Interviewer: The target is the bacterial conjugal transfer protein TraN: MCHYVGTYCTEKWALIGCVQSKKVYCCFNSKLARIINEQGRNQLQSFQPDMWGVPENPVCRGFTPEEFQMLDFSKIDLTEFFNDIKSNLPLPADVKQGAEQKIYDYYQNVQ

The starting nanobody, numbered sequentially along its chain, is: EVQLQASGGGLVQAGGSLRLSCAASGSTSNIAQRAWYRQSPGKERELVAKSSRDGTEYADSVKGRFTISNDAAKNTVDLQMNSLKPEDTAVYYCNARTRVYYGLMYVRYDVWGQGTQVTVSS

Modelled complex:
Amino acid sequence: MCHYVGTYCTEKWALIGCVQSKKVYCCFNSKLARIINEQGRNQLQSFQPDMWGVPENPVCRGFTPEEFQMLDFSKIDLTEFFNDIKSNLPLPADVKQGAEQKIYDYYQNVQ
Amino acid sequence: EVQLQASGGGLVQAGGSLRLSCAASGSTSNIAQRAWYRQSPGKERELVAKSSRDGTEYADSVKGRFTISNDAAKNTVDLQMNSLKPEDTAVYYCNARTRVYYGLMYVRYDVWGQGTQVTVSS
Repeated sequence: MCHYVGTYCTEKWALIGCVQSKKVYCCFNSKLARIINEQGRNQLQSFQPDMWGVPENPVCRGFTPEEFQMLDFSKIDLTEFFNDIKSNLPLPADVKQGAEQKIYDYYQNVQ
Repeated sequence: EVQLQASGGGLVQAGGSLRLSCAASGSTSNIAQRAWYRQSPGKERELVAKSSRDGTEYADSVKGRFTISNDAAKNTVDLQMNSLKPEDTAVYYCNARTRVYYGLMYVRYDVWGQGTQVTVSS
């Protein structure tokens, strides 16, 4: 669950060019955290113009309380997160038949 | 900053052995994973072996033939390659993954060095 920031050369040799490079990522504990940061940072002046910094100096921090209060969560698209929840479900035909049976079983069990 | 130096490549006959070595220097305390990758012409770079706190992992095509090992005193990760096949011909890259934590987030650095050619003749 990482956002790619960039790649840069950390060692160069004459005539050969770059002999060592780094790929740099900002990483999160969850997909939800990544989505909120990717879309929330876009809303805030404190992350402009380079929302994630540059690979030589990445900005992999969370929101301050003031920044968090400024977020408009209605503009955050959680479709990717909910699609992952759906992908753990049976195929649509199987889900329909299984759901109908579970509903029927539930009403029979008076729990 | 982590710096990687790979060595040990060369030409070997099928059935032979080679030992690759990857020395790390600099700020090595943040290294979470050491790995060997390889890339044949026309193919994407593929994982060969990796070593981390969670143990070791090998590509199916090299299991039983290749062994990754760490030498903490030298800060090296070696790849012992036995029973080499022509299909093992590739440029081999060592890689180190480091993490620098900032609370619940972290920066991941994937450090890549220059590759070393391994050629297995039939």

Designer: All structures and binding effects here come from computation, not measurement.

Interviewer: Round one makes L104→V, R108→P and D110→Q in CDR3. The old residues hydrogen-bond through their backbones to target N29, Y25 and K23 respectively, and R108 also rests against Y25 and C27. Does the variant lose affinity?

Designer: Yes, predicted affinity falls sharply, and no reliable pose emerges. Proline lacks a backbone NH, so it plausibly disrupts pairing with the target strand, though the substitutions aren't tested separately.

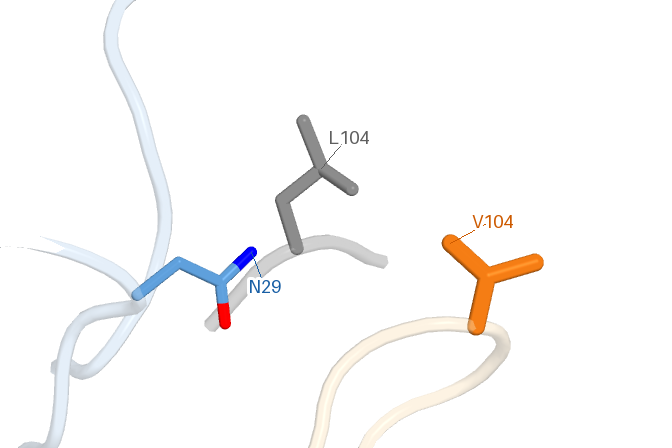
L104→V near target N29, overlaid on the earlier pose, with the old side chain gray, the new orange and target residues blue. The close-ups each come from a single predicted structure, whose polar contacts are dashed; some don't hold up in repeat predictions, and the text doesn't count them.

Interviewer: Binder Y106 and R108 pair with the backbone of target C27 and Y25. Indicate whether Y106→W with R108→W raises, lowers or preserves binding.

Designer: It lowers predicted binding greatly, leaving no convincing placement. Alternate strand residues point the same way, so two tryptophans may crowd each other.

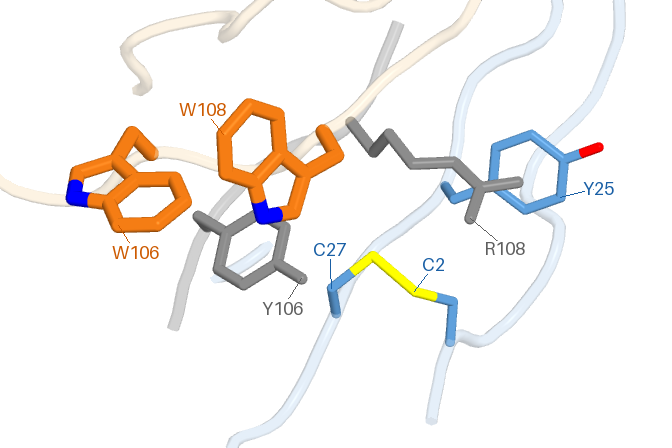
Y106→W and R108→W on the earlier pose, beside target Y25 and C27.

Interviewer: Binder Y109 lies against target K22 and V24, while D110 pairs with K23's backbone. What happens with Y109→T and D110→T?

Designer: Predicted binding decreases. The backbone pairing survives, but T109 reaches only K22, and framework W112 loses its packing against target K23. Threonine may be too short to cover V24.

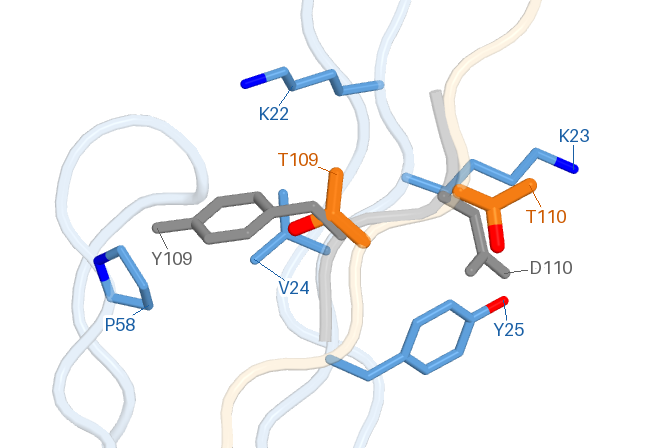
Y109→T and D110→T with target K22, K23 and V24.

Interviewer: Take L104→I, at the backbone bond to target N29, with Y109→D, over target K22 and V24. Is affinity lost?

Designer: Yes, heavily in the prediction, with no dependable pose. Aspartate might seem to suit a lysine, but it probably replaces useful nonpolar packing poorly.

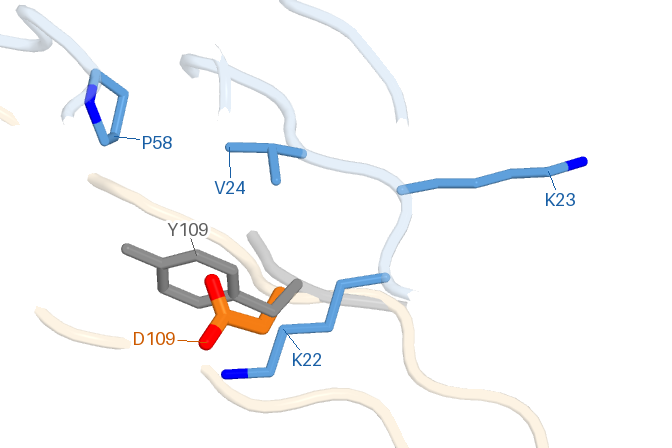
Y109→D on the earlier pose, near target K22 and V24.

Interviewer: L104→F and R108→Y change the residues meeting target N29 and the Y25–C27 surface. Is binding raised, lowered or preserved?

Designer: Lowered, the model says. F104 adds a backbone bond to N29 and Y108 keeps arginine's contacts, but binder V2 loses its bond to target Q20, and W112 its packing on target K23. The local contacts don't explain the decline.

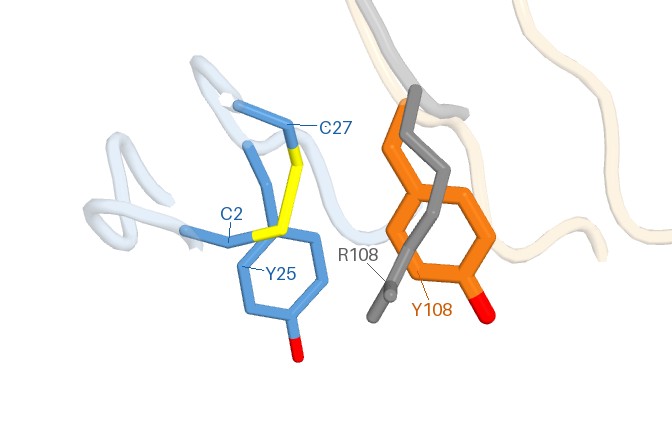
R108→Y beside target Y25 and C27.

Interviewer: Suppose we introduce L104→A, Y109→I and V111→F. L104 bonds to target N29, Y109 covers K22 and V24, and V111 touches Q20 and K22. What happens?

Designer: Predicted binding increases, making this the current lead. A104 pairs with N29's backbone and touches target V110, I109 retains both contacts, and F111 rests on K22. Binder V2 and V107 lose contact with target Q20 and P58. A ring may suit lysine's hydrocarbon stem, but credit belongs to the trio.

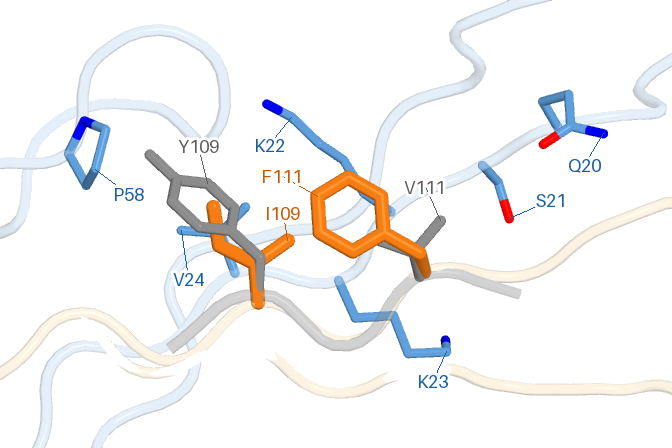
Y109→I and V111→F with target Q20, K22 and V24.

Interviewer: In that lead, A104 meets target N29 and V110, and M105 lies against target F28, C60 and R61. Does A104→M with M105→S lose affinity?

Designer: No, predicted affinity is about preserved, and the lead stands. M104 keeps the N29 pairing. S105 still touches F28 and hydrogen-bonds to C60's backbone, while binder V107 regains target P58. These gains may offset the lost methionine packing.

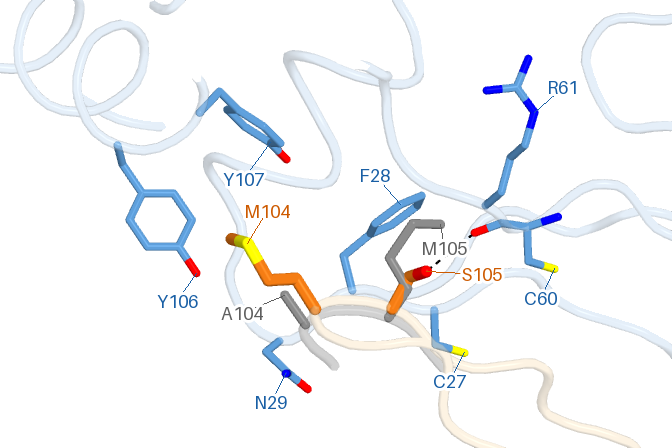
A104→M and M105→S near target F28, N29, C60 and R61.

Interviewer: Which way does binding move with A104→L, beside target N29, and I109→E, over target K22 and V24?

Designer: Far downward in the prediction, and the nanobody sits differently. L104 now pairs with target C27 and touches C60, while E109 contacts only K22. The starting design accommodates L104, so I suspect the acid, as with aspartate earlier.

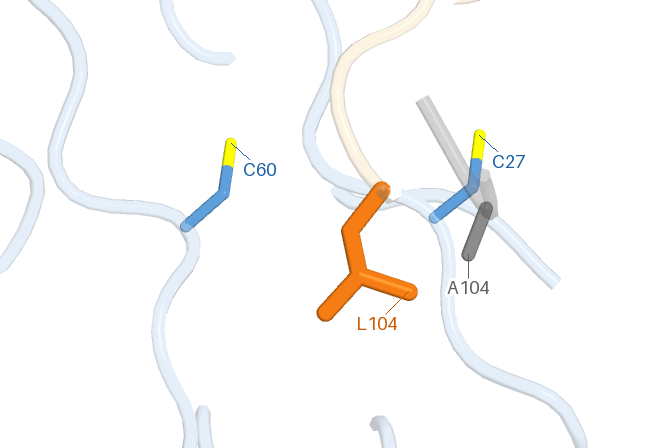
A104→L near target C27 and C60, with the old binder overlaid on the new pose.

Interviewer: Binder Y106 pairs with and leans on target C27, and D110 pairs with target K23. What follows from Y106→H and D110→E?

Designer: Computed binding increases, and this becomes the current lead. Both backbone pairings persist, H106 adds a hydrogen bond to target N29, and E110 reaches target Y25. Histidine's ring nitrogens suit an asparagine partner and glutamate has longer reach, so either could contribute.

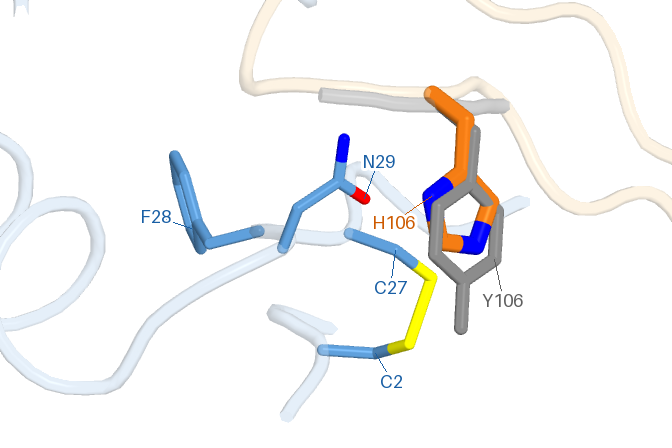
Y106→H with target C27, F28 and N29.

Interviewer: Now I109 touches target K22 alone, and E110 meets target K23 and Y25. Does I109→L with E110→M lose affinity?

Designer: Yes, the predicted loss is large, without a trustworthy pose. Leucine favors strands less than isoleucine, and methionine removes a negative charge near target lysines. Either might matter; being hydrophobic is apparently not enough.

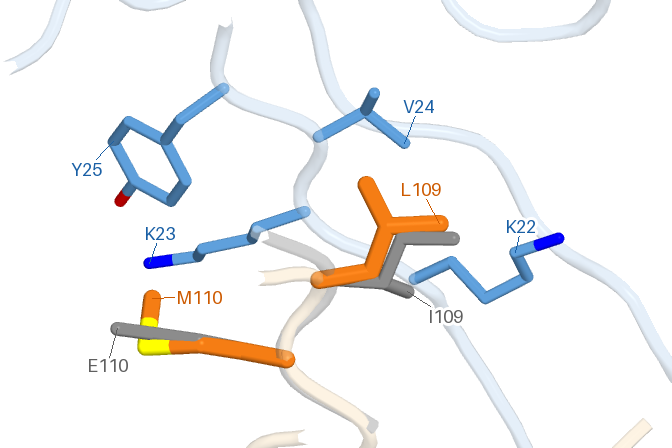
I109→L and E110→M on the earlier pose, beside target K22 through Y25.

Interviewer: Binder R108 lies on target Y25 and C27, and I109 on K22. Do R108→L and I109→Y raise, lower or preserve binding?

Designer: They raise predicted binding, and both carry into the current lead. L108 keeps arginine's backbone pairing and packing, and the restored Y109 covers K22 and V24, though E110 no longer touches Y25. Leucine plausibly fits that nonpolar surface without bringing positive charge to a lysine-rich strand.

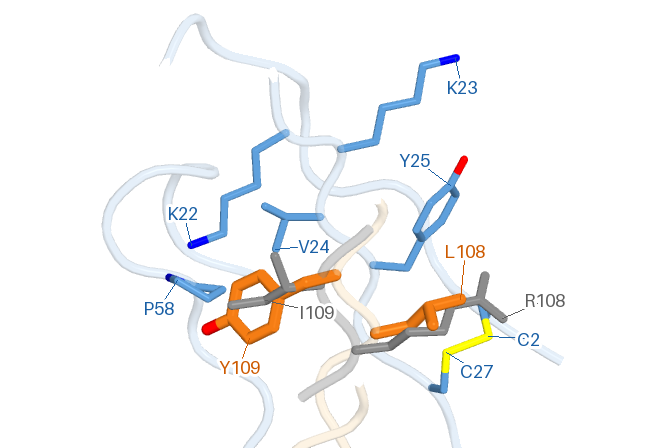
R108→L and I109→Y with target K22, V24, Y25 and C27.

Interviewer: Binder Y102 grazes target C60, H106 holds C27 and N29, and Y109 covers K22 and V24. What happens with Y102→F, H106→V and Y109→G?

Designer: Predicted binding drops steeply, and the pose changes. F102 has no lasting contact, V106 pairs with target Y25 instead of C27, and G109 only brushes target S21 and K22. Losing histidine's hydrogen bond and tyrosine's packing may let the strand slip.

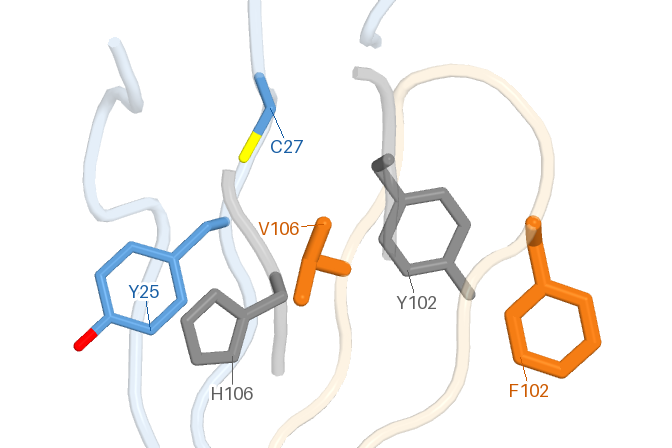
Y102→F and H106→V, with target Y25 and C27 and the old binder overlaid on the new pose.

Interviewer: Binder V107 touches target C60, and L108 rests on Y25 and C27. Does V107→I with L108→G cost affinity?

Designer: Yes, a great deal in the model. I107 adds target P58, but G108 keeps only its backbone pairing. Despite new packing elsewhere, binder Y101, G103 and H106 all lose contacts with target N29. Glycine's flexibility and missing side chain may loosen the loop.

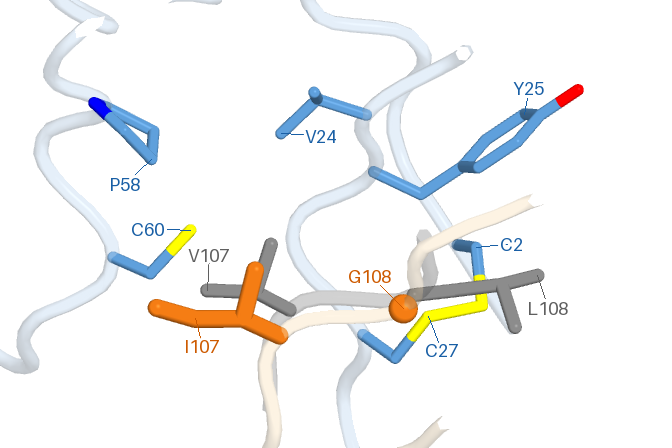
V107→I and L108→G near target Y25, C27, P58 and C60.

Interviewer: Consider H106→Y, V107→I and E110→D, at the contacts with target C27 and N29, C60, and K23 respectively. Which way does binding go?

Designer: Far lower, by prediction. Backbone pairing holds, I107 reaches target P58, and binder A104, M105 and D110 gain contacts. But Y106 lacks histidine's bond to N29, and binder Y101 leaves that residue too. This suggests N29 matters more than the added packing, though V107→I remains a suspect.

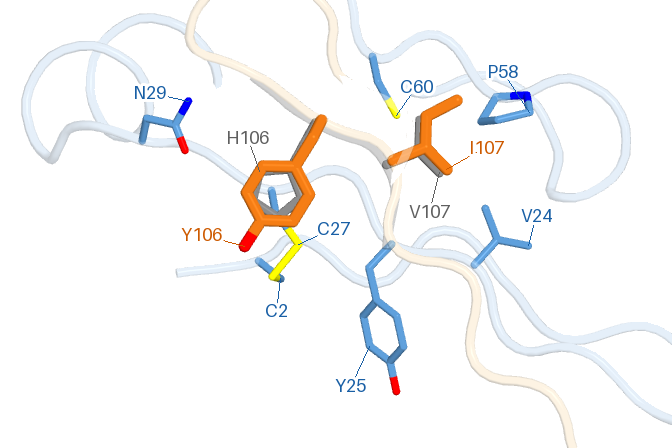
H106→Y and V107→I with target C27, N29, P58 and C60.

Interviewer: Binder M105 touches target F28 and C60 and bonds through its backbone to N29, which H106 also holds. What happens with M105→I and H106→Q?

Designer: Expected binding decreases sharply. I105 packs against target F28, C60 and R61, and Q106 keeps C27, but neither bonds to N29. Binder Y101, G103 and A104 lose their N29 contacts as well. Branching at 105 or losing the ring at 106 may reshape the turn.

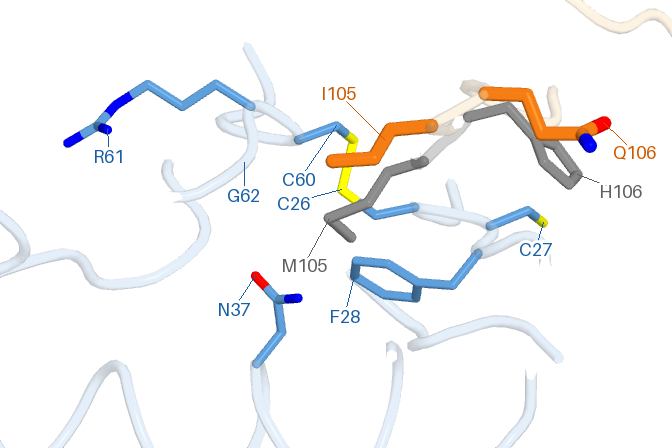
M105→I and H106→Q near target C27, F28, C60 and R61.

Interviewer: Binder Y101 lies against target N29, and F111 against K22. Does Y101→L with F111→I lose affinity?

Designer: Yes, predicted affinity is lost. L101 makes no stable contact, while I111 touches target Q20 and K22. In the framework, V2 gains a bond to Q20 and Q3 loses its packing there. The flat rings may cover these surfaces better.

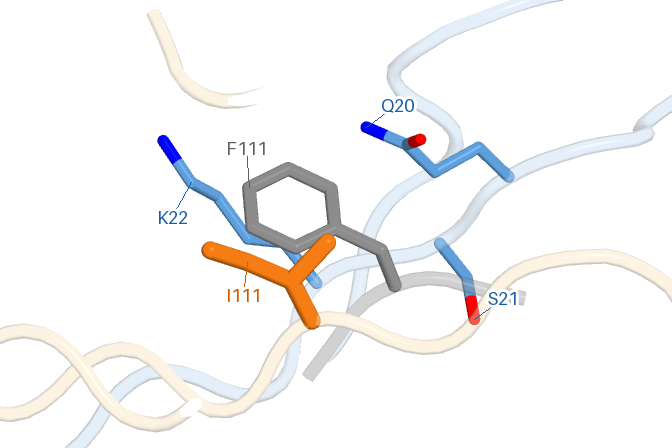
F111→I with target Q20, S21 and K22.

Interviewer: Which design comes out best overall?

Designer: The round eleven lead, carrying L104→A, Y106→H, R108→L, D110→E and V111→F. Its predicted binding is far better than the start's, with a confidently modelled interface.

Its sequence is: EVQLQASGGGLVQAGGSLRLSCAASGSTSNIAQRAWYRQSPGKERELVAKSSRDGTEYADSVKGRFTISNDAAKNTVDLQMNSLKPEDTAVYYCNARTRVYYGAMHVLYEFWGQGTQVTVSS

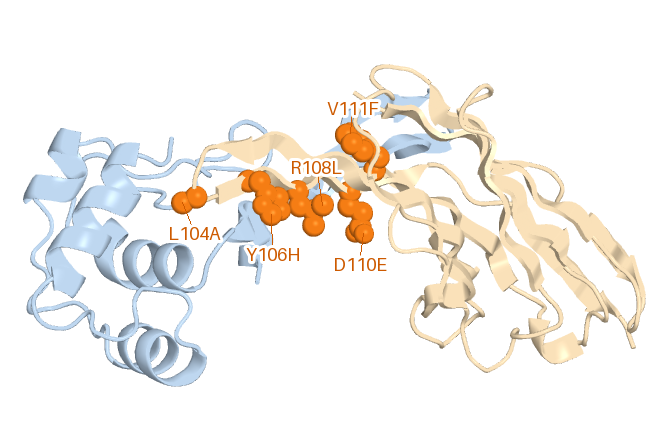
The whole final complex, with the target pale blue, the binder pale orange and side chains differing from the start as orange spheres.

Interviewer: What does this target want from a binder?

Designer: The predictions favor a partner strand, with binder positions 106, 108, 110, 112 and 114 pairing with the backbone of target C27, Y25, K23, S21 and V19. They also favor a turn gathered around target N29, involving binder Y101, G103, A104, M105 and H106.

Among side chains, they favor histidine at 106, leucine at 108 against target Y25 and C27, tyrosine or isoleucine at 109 and phenylalanine at 111 around target K22, and an acid, preferably glutamate, at 110. Positions 104 and 105 allow some variation, and 107 fares best as valine.

They disfavor proline, glycine or large rings at 108, acidic or very small residues at 109, and trading N29 contacts for extra packing. Every round combines substitutions, so each single-residue preference remains an inference.